# Fitting a minibinder to a YCII-related protein

The binder covers a stretch of β-strands, with nearby loops and the edge of a helix, on a YCII-related domain-containing protein from Lentilactobacillus farraginis. The surface mixes hydrophobic side chains with charged groups and exposed backbone. The binder has 74 residues and meets it with two helices.

Target sequence: MFFFSLTYKKPISEVEKFLDKHNQYLDSFYQSGHFIFSGRKEPRIGGVILCKANSLKEAENIYHNDPFYKNKIADYNVIEFTPTKANALFKKII

Starting binder: SEQAEEDRREIRAAREIARELQSMLDAMRARRARGEGPRTPEERREREENMAFLEAFKAWLADNIEELRRRLAS

Modelled complex:
């Protein structure tokens, strides 16, 4: 499991230019089953993504596809987490 | 041991994630209390759904930390 914390490096006006492409990236990885959750921070300084991947290398390949990463709109901080226990809420997701 | 060191790393990772989730929830709650942020009923509903997921995720991380602490103590 991988937690992606995104921090915007550019003004919101620049972020808005890539937002549709970023949303297409999110949709692709939701459809593949890699993305479990994504949410915007308040105030709007970045976002978070919960990602299921089999290795750090796979997780890196995934977020390297983000137009925000490619265009230096956002930096990714990545935290690997390996759940030792599931509960009923997360069994269907994890 | 190598297993014990891995378990300690996992606790640190889960705690780091939980701290970020708590910071997000605190900011979202403070803005909600001031009537700030999302302007439409649909956007407010999305905020509530996101907060609920973040709370559940934080609780799940806490359960995992407690399990790992129990393993390290045994």

All structures and outcomes here are computed, with no laboratory measurement behind them. Each step mutates the baseline, the best binder so far, and is compared with it.

## Step 1. Should E10L+E67L be avoided?

Prediction: Yes, binding drops sharply. In the baseline, E10 on the first helix hydrogen-bonds to the backbone of target T82, while E67 on the second grazes target T84. Leucine side chains cannot form hydrogen bonds, which may matter, but no reliable complex emerges to inspect.

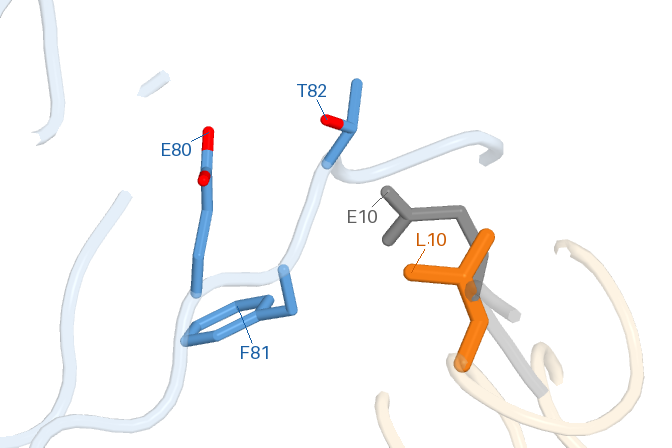
E10L near target E80, F81 and T82, with the old side chain gray, the new one orange and target residues blue. The close-ups each come from a single predicted structure, whose polar contacts are dashed; only those that persist from model to model count as bonds in the text.

## Step 2. What does L21F+R31Y+W60F do to the strength of the complex?

Prediction: It strengthens it. Binder F21 keeps leucine's contact with target F3 and also reaches L50. Y31 trades a salt bridge with target E42 for packing against P43. F60 still rests on target P83, A86 and F90, but loses F81, I94 and a hydrogen bond to the K85 backbone. The rings may fit better overall, though their contributions cannot be separated. All three enter the baseline.

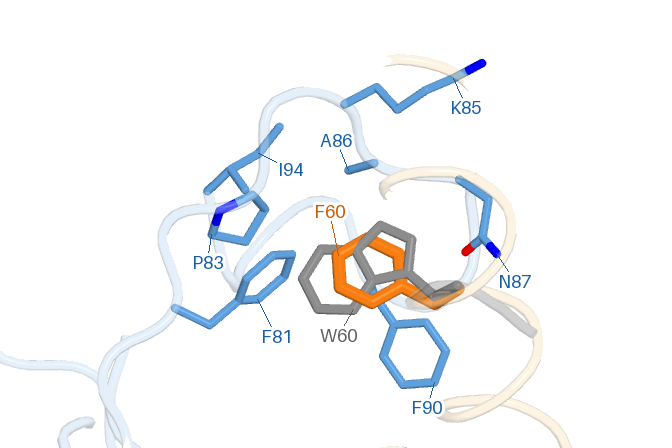
W60F among target F81, P83, K85, A86, F90 and I94.

## Step 3. By your best estimate, does L68Y strengthen, weaken or preserve binding?

Prediction: It strengthens binding. The leucine, late in the second helix, only brushes target T84. Tyrosine lies against target F81 and T84 and hydrogen-bonds to the T82 backbone. A long ring with a polar tip seems suited to this partly polar edge, and Y68 is carried forward.

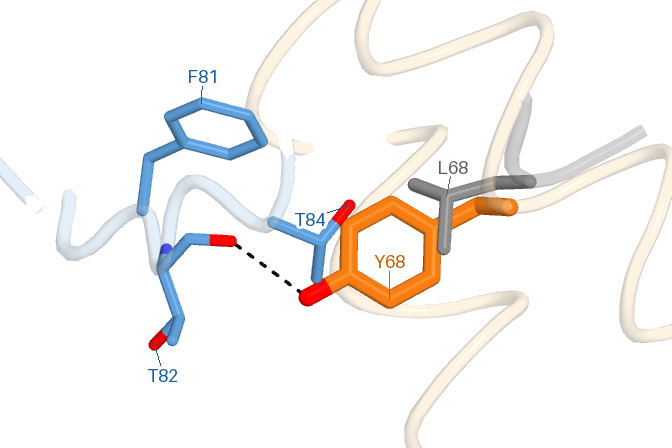
L68Y beside target F81, T82 and T84.

## Step 4. Should E10M+L54H be avoided?

Prediction: Yes, binding falls. Binder M10 packs against target F81 and T82 but gives up glutamate's hydrogen bonds to T82. On the second helix, L54 leans on target F37, whereas the more polar histidine finds no lasting partner. Either loss could be responsible.

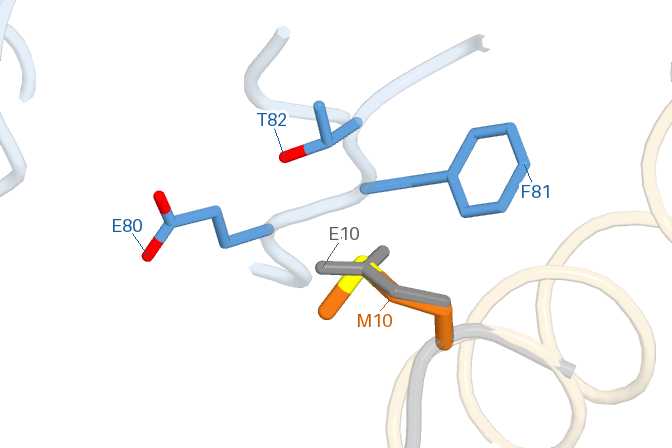
E10M beside target E80, F81 and T82.

## Step 5. What does E16I+I17Y+N50V do to the strength of the complex?

Prediction: It weakens it greatly, leaving no dependable pose. In the baseline, binder E16 touches target I79, I17 sits on F3 and I79, and N50 meets F37. Tyrosine might crowd the space that isoleucine fills, but that is a guess.

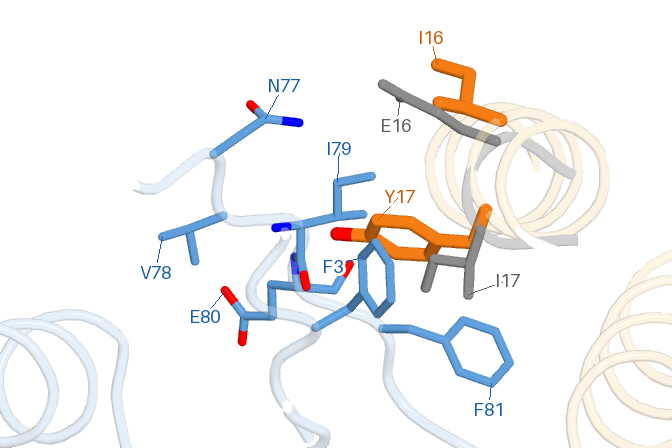
I17Y and E16I overlaid on the baseline's pose, near target F3, I79 and F81.

## Step 6. By your best estimate, does E10L+D63T strengthen, weaken or preserve binding?

Prediction: It weakens binding. Binder T63 packs against target K85, which aspartate hardly reaches, but removes a negative charge near that lysine. L10 touches target F81 and T82 without hydrogen-bonding. As in step 4, a greasy residue at position 10 accompanies a decline.

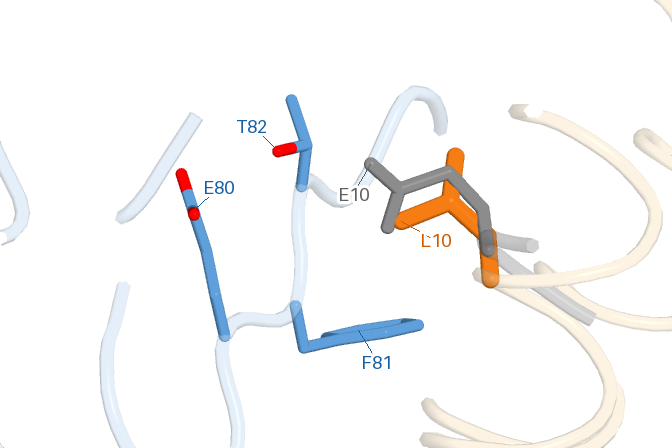
E10L near target E80, F81 and T82.

## Step 7. Should R47W+F57R be avoided?

Prediction: Yes, binding drops steeply, and the binder has no clear placement. The pair removes binder R47's salt bridge with target E42 and puts a charge where F57 nestles against target M1, L50 and F90. Burying arginine among those side chains is probably costly, though neither mutation is tested alone.

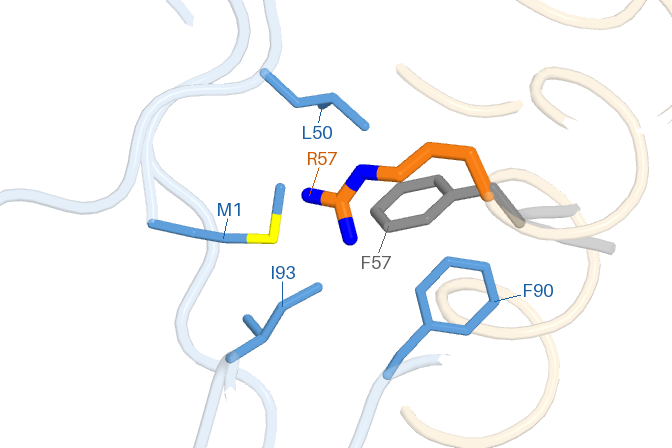
F57R overlaid on the baseline's pose, among target M1, L50, F90 and I93.

## Step 8. What does E10L do to the strength of the complex?

Prediction: It weakens it. On its own, leucine again exchanges the hydrogen bonds to target T82 for packing on F81 and T82. Binder R9 gains a bond to the target's E80 backbone, apparently without making up the difference. This suggests that position 10 needs a polar tip.

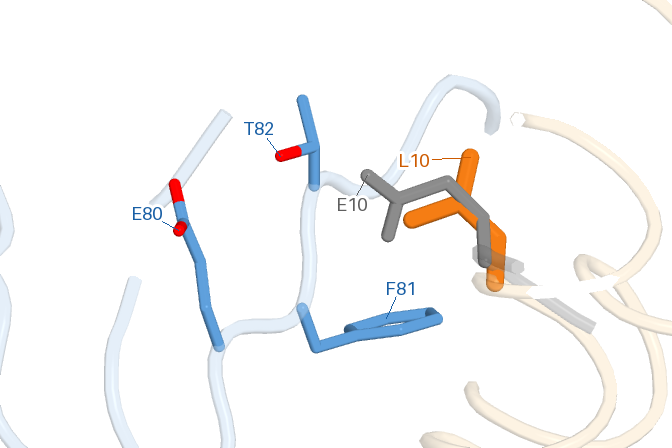
E10L next to target E80, F81 and T82.

## Step 9. By your best estimate, does E10Q strengthen, weaken or preserve binding?

Prediction: It roughly preserves binding. Glutamine keeps the packing on target T82 and the hydrogen bond to its backbone, while losing the bond to its side chain. The backbone bond seems to matter more than the negative charge. The baseline retains E10.

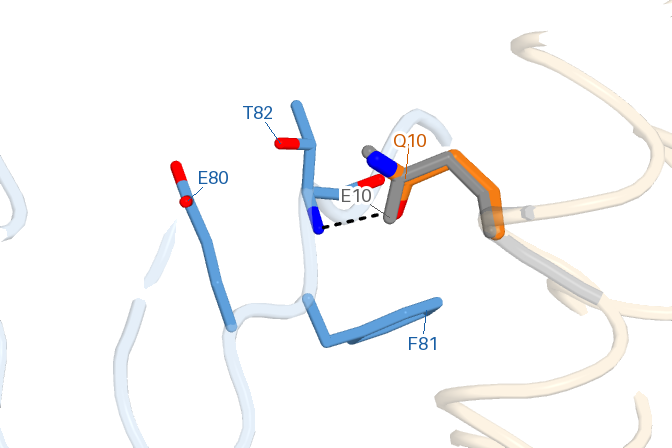
E10Q beside target E80, F81 and T82.

## Step 10. Should E10Q+M24L+N50S be avoided?

Prediction: Not necessarily; it is about neutral. Binder Q10 behaves as before, and L24 takes over methionine's contacts with target K41 and V48. The shorter S50 only skims target F37. These substitutions appear tolerated together, but none is adopted.

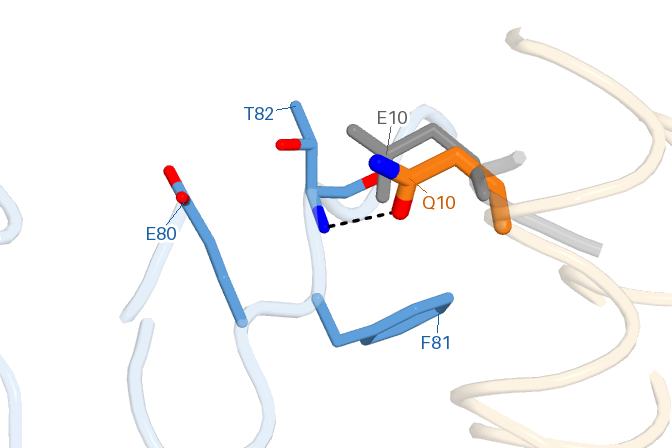
E10Q near target E80, F81 and T82.

## Step 11. What does E20L+F53L do to the strength of the complex?

Prediction: It weakens it severely, and no trustworthy pose remains. Baseline E20 packs on target F3, hydrogen-bonds to S5 and forms a salt bridge with K41. Binder F53 spans target I36, F37, L50 and F90. Leucine supplies neither the first residue's charge nor the second's broad ring, so both are suspects.

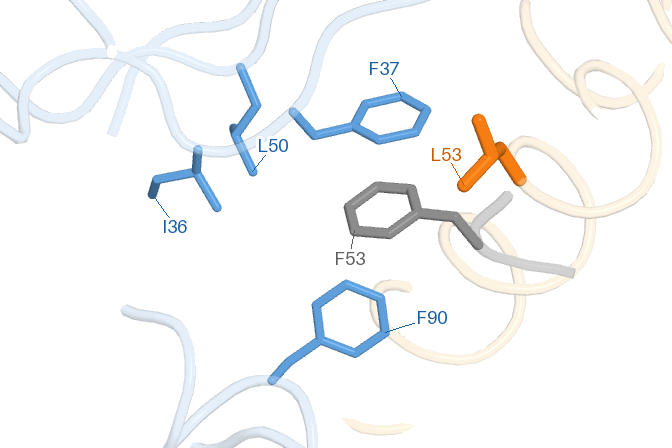
F53L among target I36, F37, L50 and F90.

## Step 12. By your best estimate, does F57L strengthen, weaken or preserve binding?

Prediction: It weakens binding. Leucine holds on to target L50 and F90 but swaps M1 for F37. Binder F53 also loses target L50, and E20 its bond to target S5. The larger ring may help seat these other residues, so hydrophobicity alone seems insufficient.

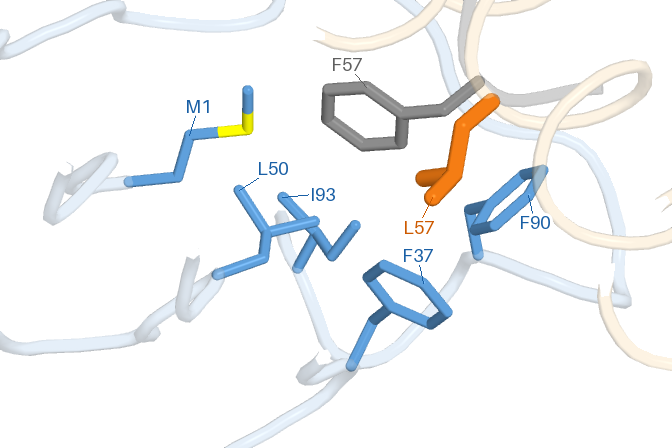
F57L among target M1, F37, L50, F90 and I93.

## Step 13. Should E20D be avoided?

Prediction: Yes, binding falls sharply, with no convincing complex. Aspartate has the same charge as glutamate but is one carbon shorter. Binder position 20 probably needs that length to lie across target F3 while reaching S5 and K41.

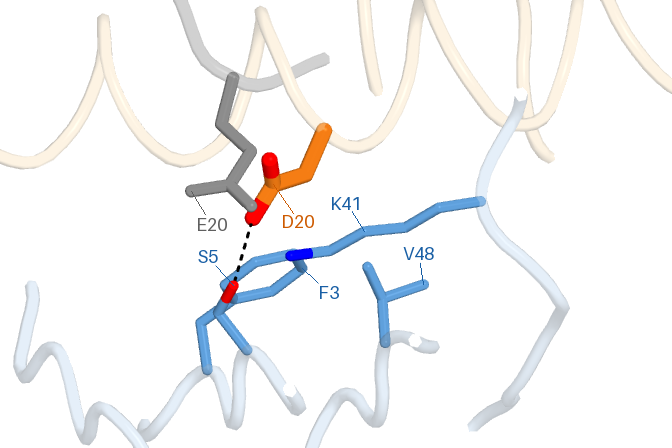
E20D near target F3, S5, K41 and V48.

## Step 14. What does F53V+A56N+Y68M do to the strength of the complex?

Prediction: It weakens it greatly, and the pose becomes uncertain. Valine shrinks the side chain covering target I36, F37, L50 and F90. Asparagine replaces an alanine resting on target F90, and methionine lacks tyrosine's hydroxyl for bonding to the target's T82 backbone. The blame cannot be divided.

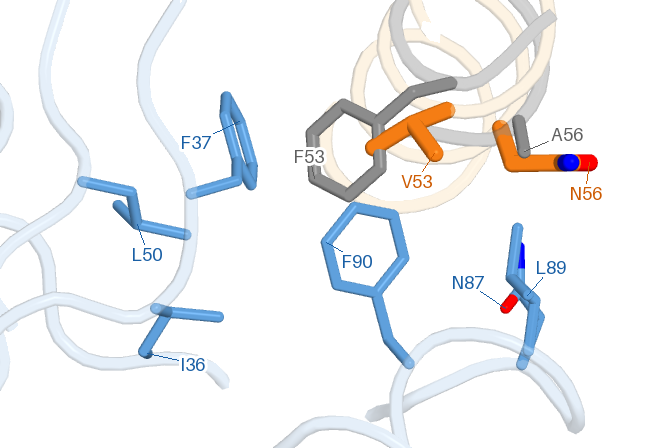
F53V and A56N near target I36, F37, L50, L89 and F90.

## Step 15. By your best estimate, does E20V+F53I+F60L strengthen, weaken or preserve binding?

Prediction: It weakens binding severely, leaving no reliable arrangement. Valine cannot make binder E20's polar contacts with target S5 and K41, and both rings that flank F57 on target F90 become smaller aliphatic groups. Given step 13, changing E20 might be enough.

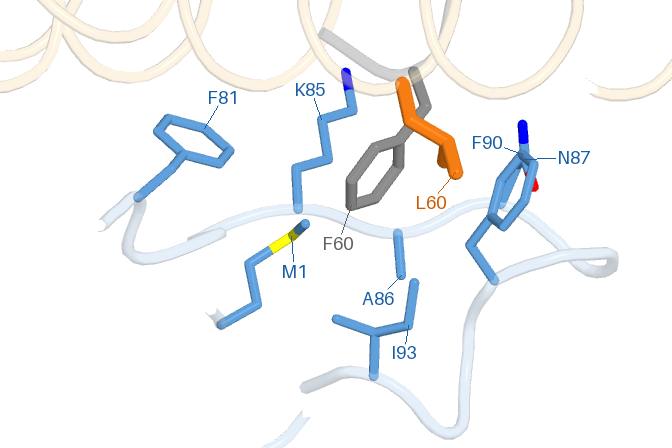
F60L overlaid on the baseline's pose, near target F81, A86 and F90.

## Step 16. Should E10N+A56E be avoided?

Prediction: No, it boosts binding. Binder N10 keeps the hydrogen bond to the target's T82 backbone while packing on F81 and T82. E56 extends alanine's contact with target F90 to L89, presumably through its carbon stem. Elsewhere, binder R71 gains a hydrogen bond to target T84, while Y68 leaves target F81. Neither mutation can claim the gain alone, and both join the baseline.

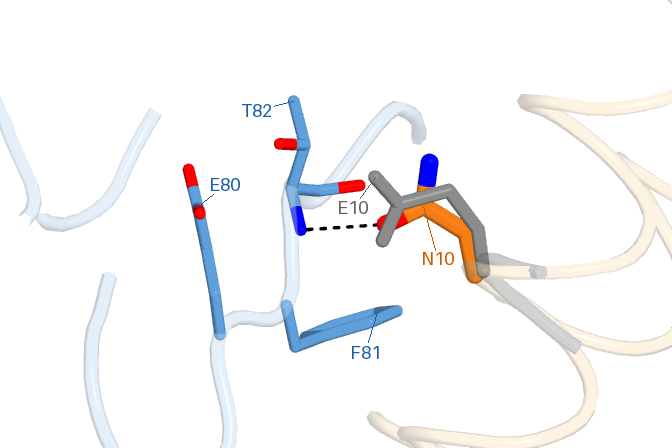
E10N beside target E80, F81 and T82.

## Step 17. What does N64I do to the strength of the complex?

Prediction: It weakens it greatly. Isoleucine still packs against target P83 and K85, but loses F81 and asparagine's hydrogen bonds to the T84 and K85 backbone. A new salt bridge from binder E67 to target K85 does not compensate. The loop's exposed backbone seems to need the amide.

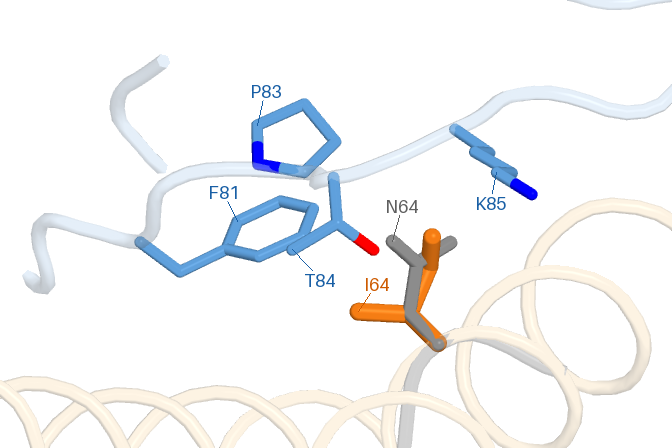
N64I beside target F81, P83, T84 and K85.

## Step 18. By your best estimate, does E20A+E56L+R71K strengthen, weaken or preserve binding?

Prediction: It weakens binding sharply, and no credible pose is found. Alanine removes binder E20's links to target S5 and K41. The other mutations alter E56, which lies on target L89 and F90, and R71, which bonds to target T84. Losing E20 is a plausible cause, though not isolated here.

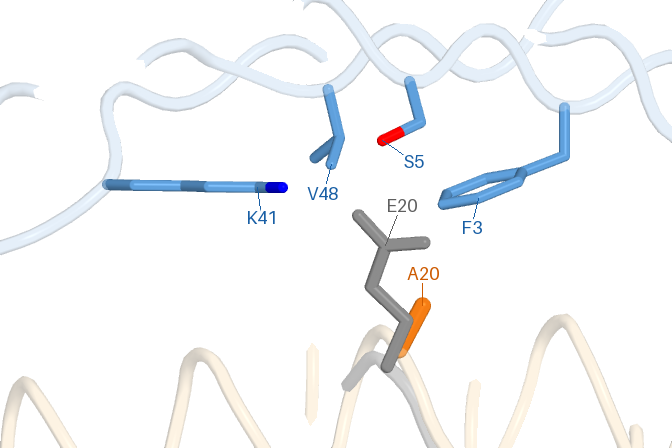
E20A overlaid on the baseline's pose, near target F3, S5, K41 and V48.

## The resulting binder

The best design is the step 16 baseline, carrying E10N+L21F+R31Y+A56E+W60F+L68Y. Its interface is modelled with confidence, and it is predicted to bind far better than the starting design.

Final binder: SEQAEEDRRNIRAAREIAREFQSMLDAMRAYRARGEGPRTPEERREREENMAFLEEFKAFLADNIEEYRRRLAS

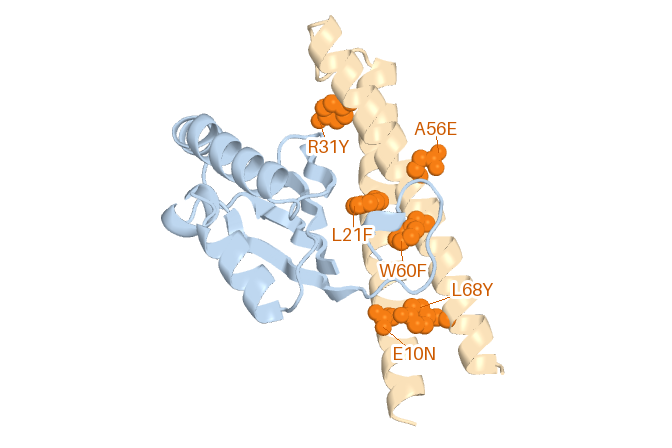
The final complex, with the target pale blue, the binder pale orange and the side chains that differ from the start as orange spheres.

## What does this target want from a binder?

The predictions favor an aromatic center. Binder F21, F53, F57 and F60 together cover target F3, F37, L50 and F90, with I17 alongside on target F3 and I79. The evidence for a ring is most direct at position 57, since the others change only in combinations.

Around that center, they favor polar groups with the right reach: glutamate at binder position 20 for target S5 and K41, asparagine at 64 for the target's T84 and K85 backbone, and tyrosine at 68 near target T82. Binder position 10 accepts glutamate, glutamine or asparagine, each bonding to that same T82 backbone. Y31 and E56 belong to improved designs, but their individual value is unknown.

The predictions argue against shortening E20, shrinking the central rings, and replacing the hydrogen-bonding side chains at binder positions 10 and 64 with hydrophobic ones.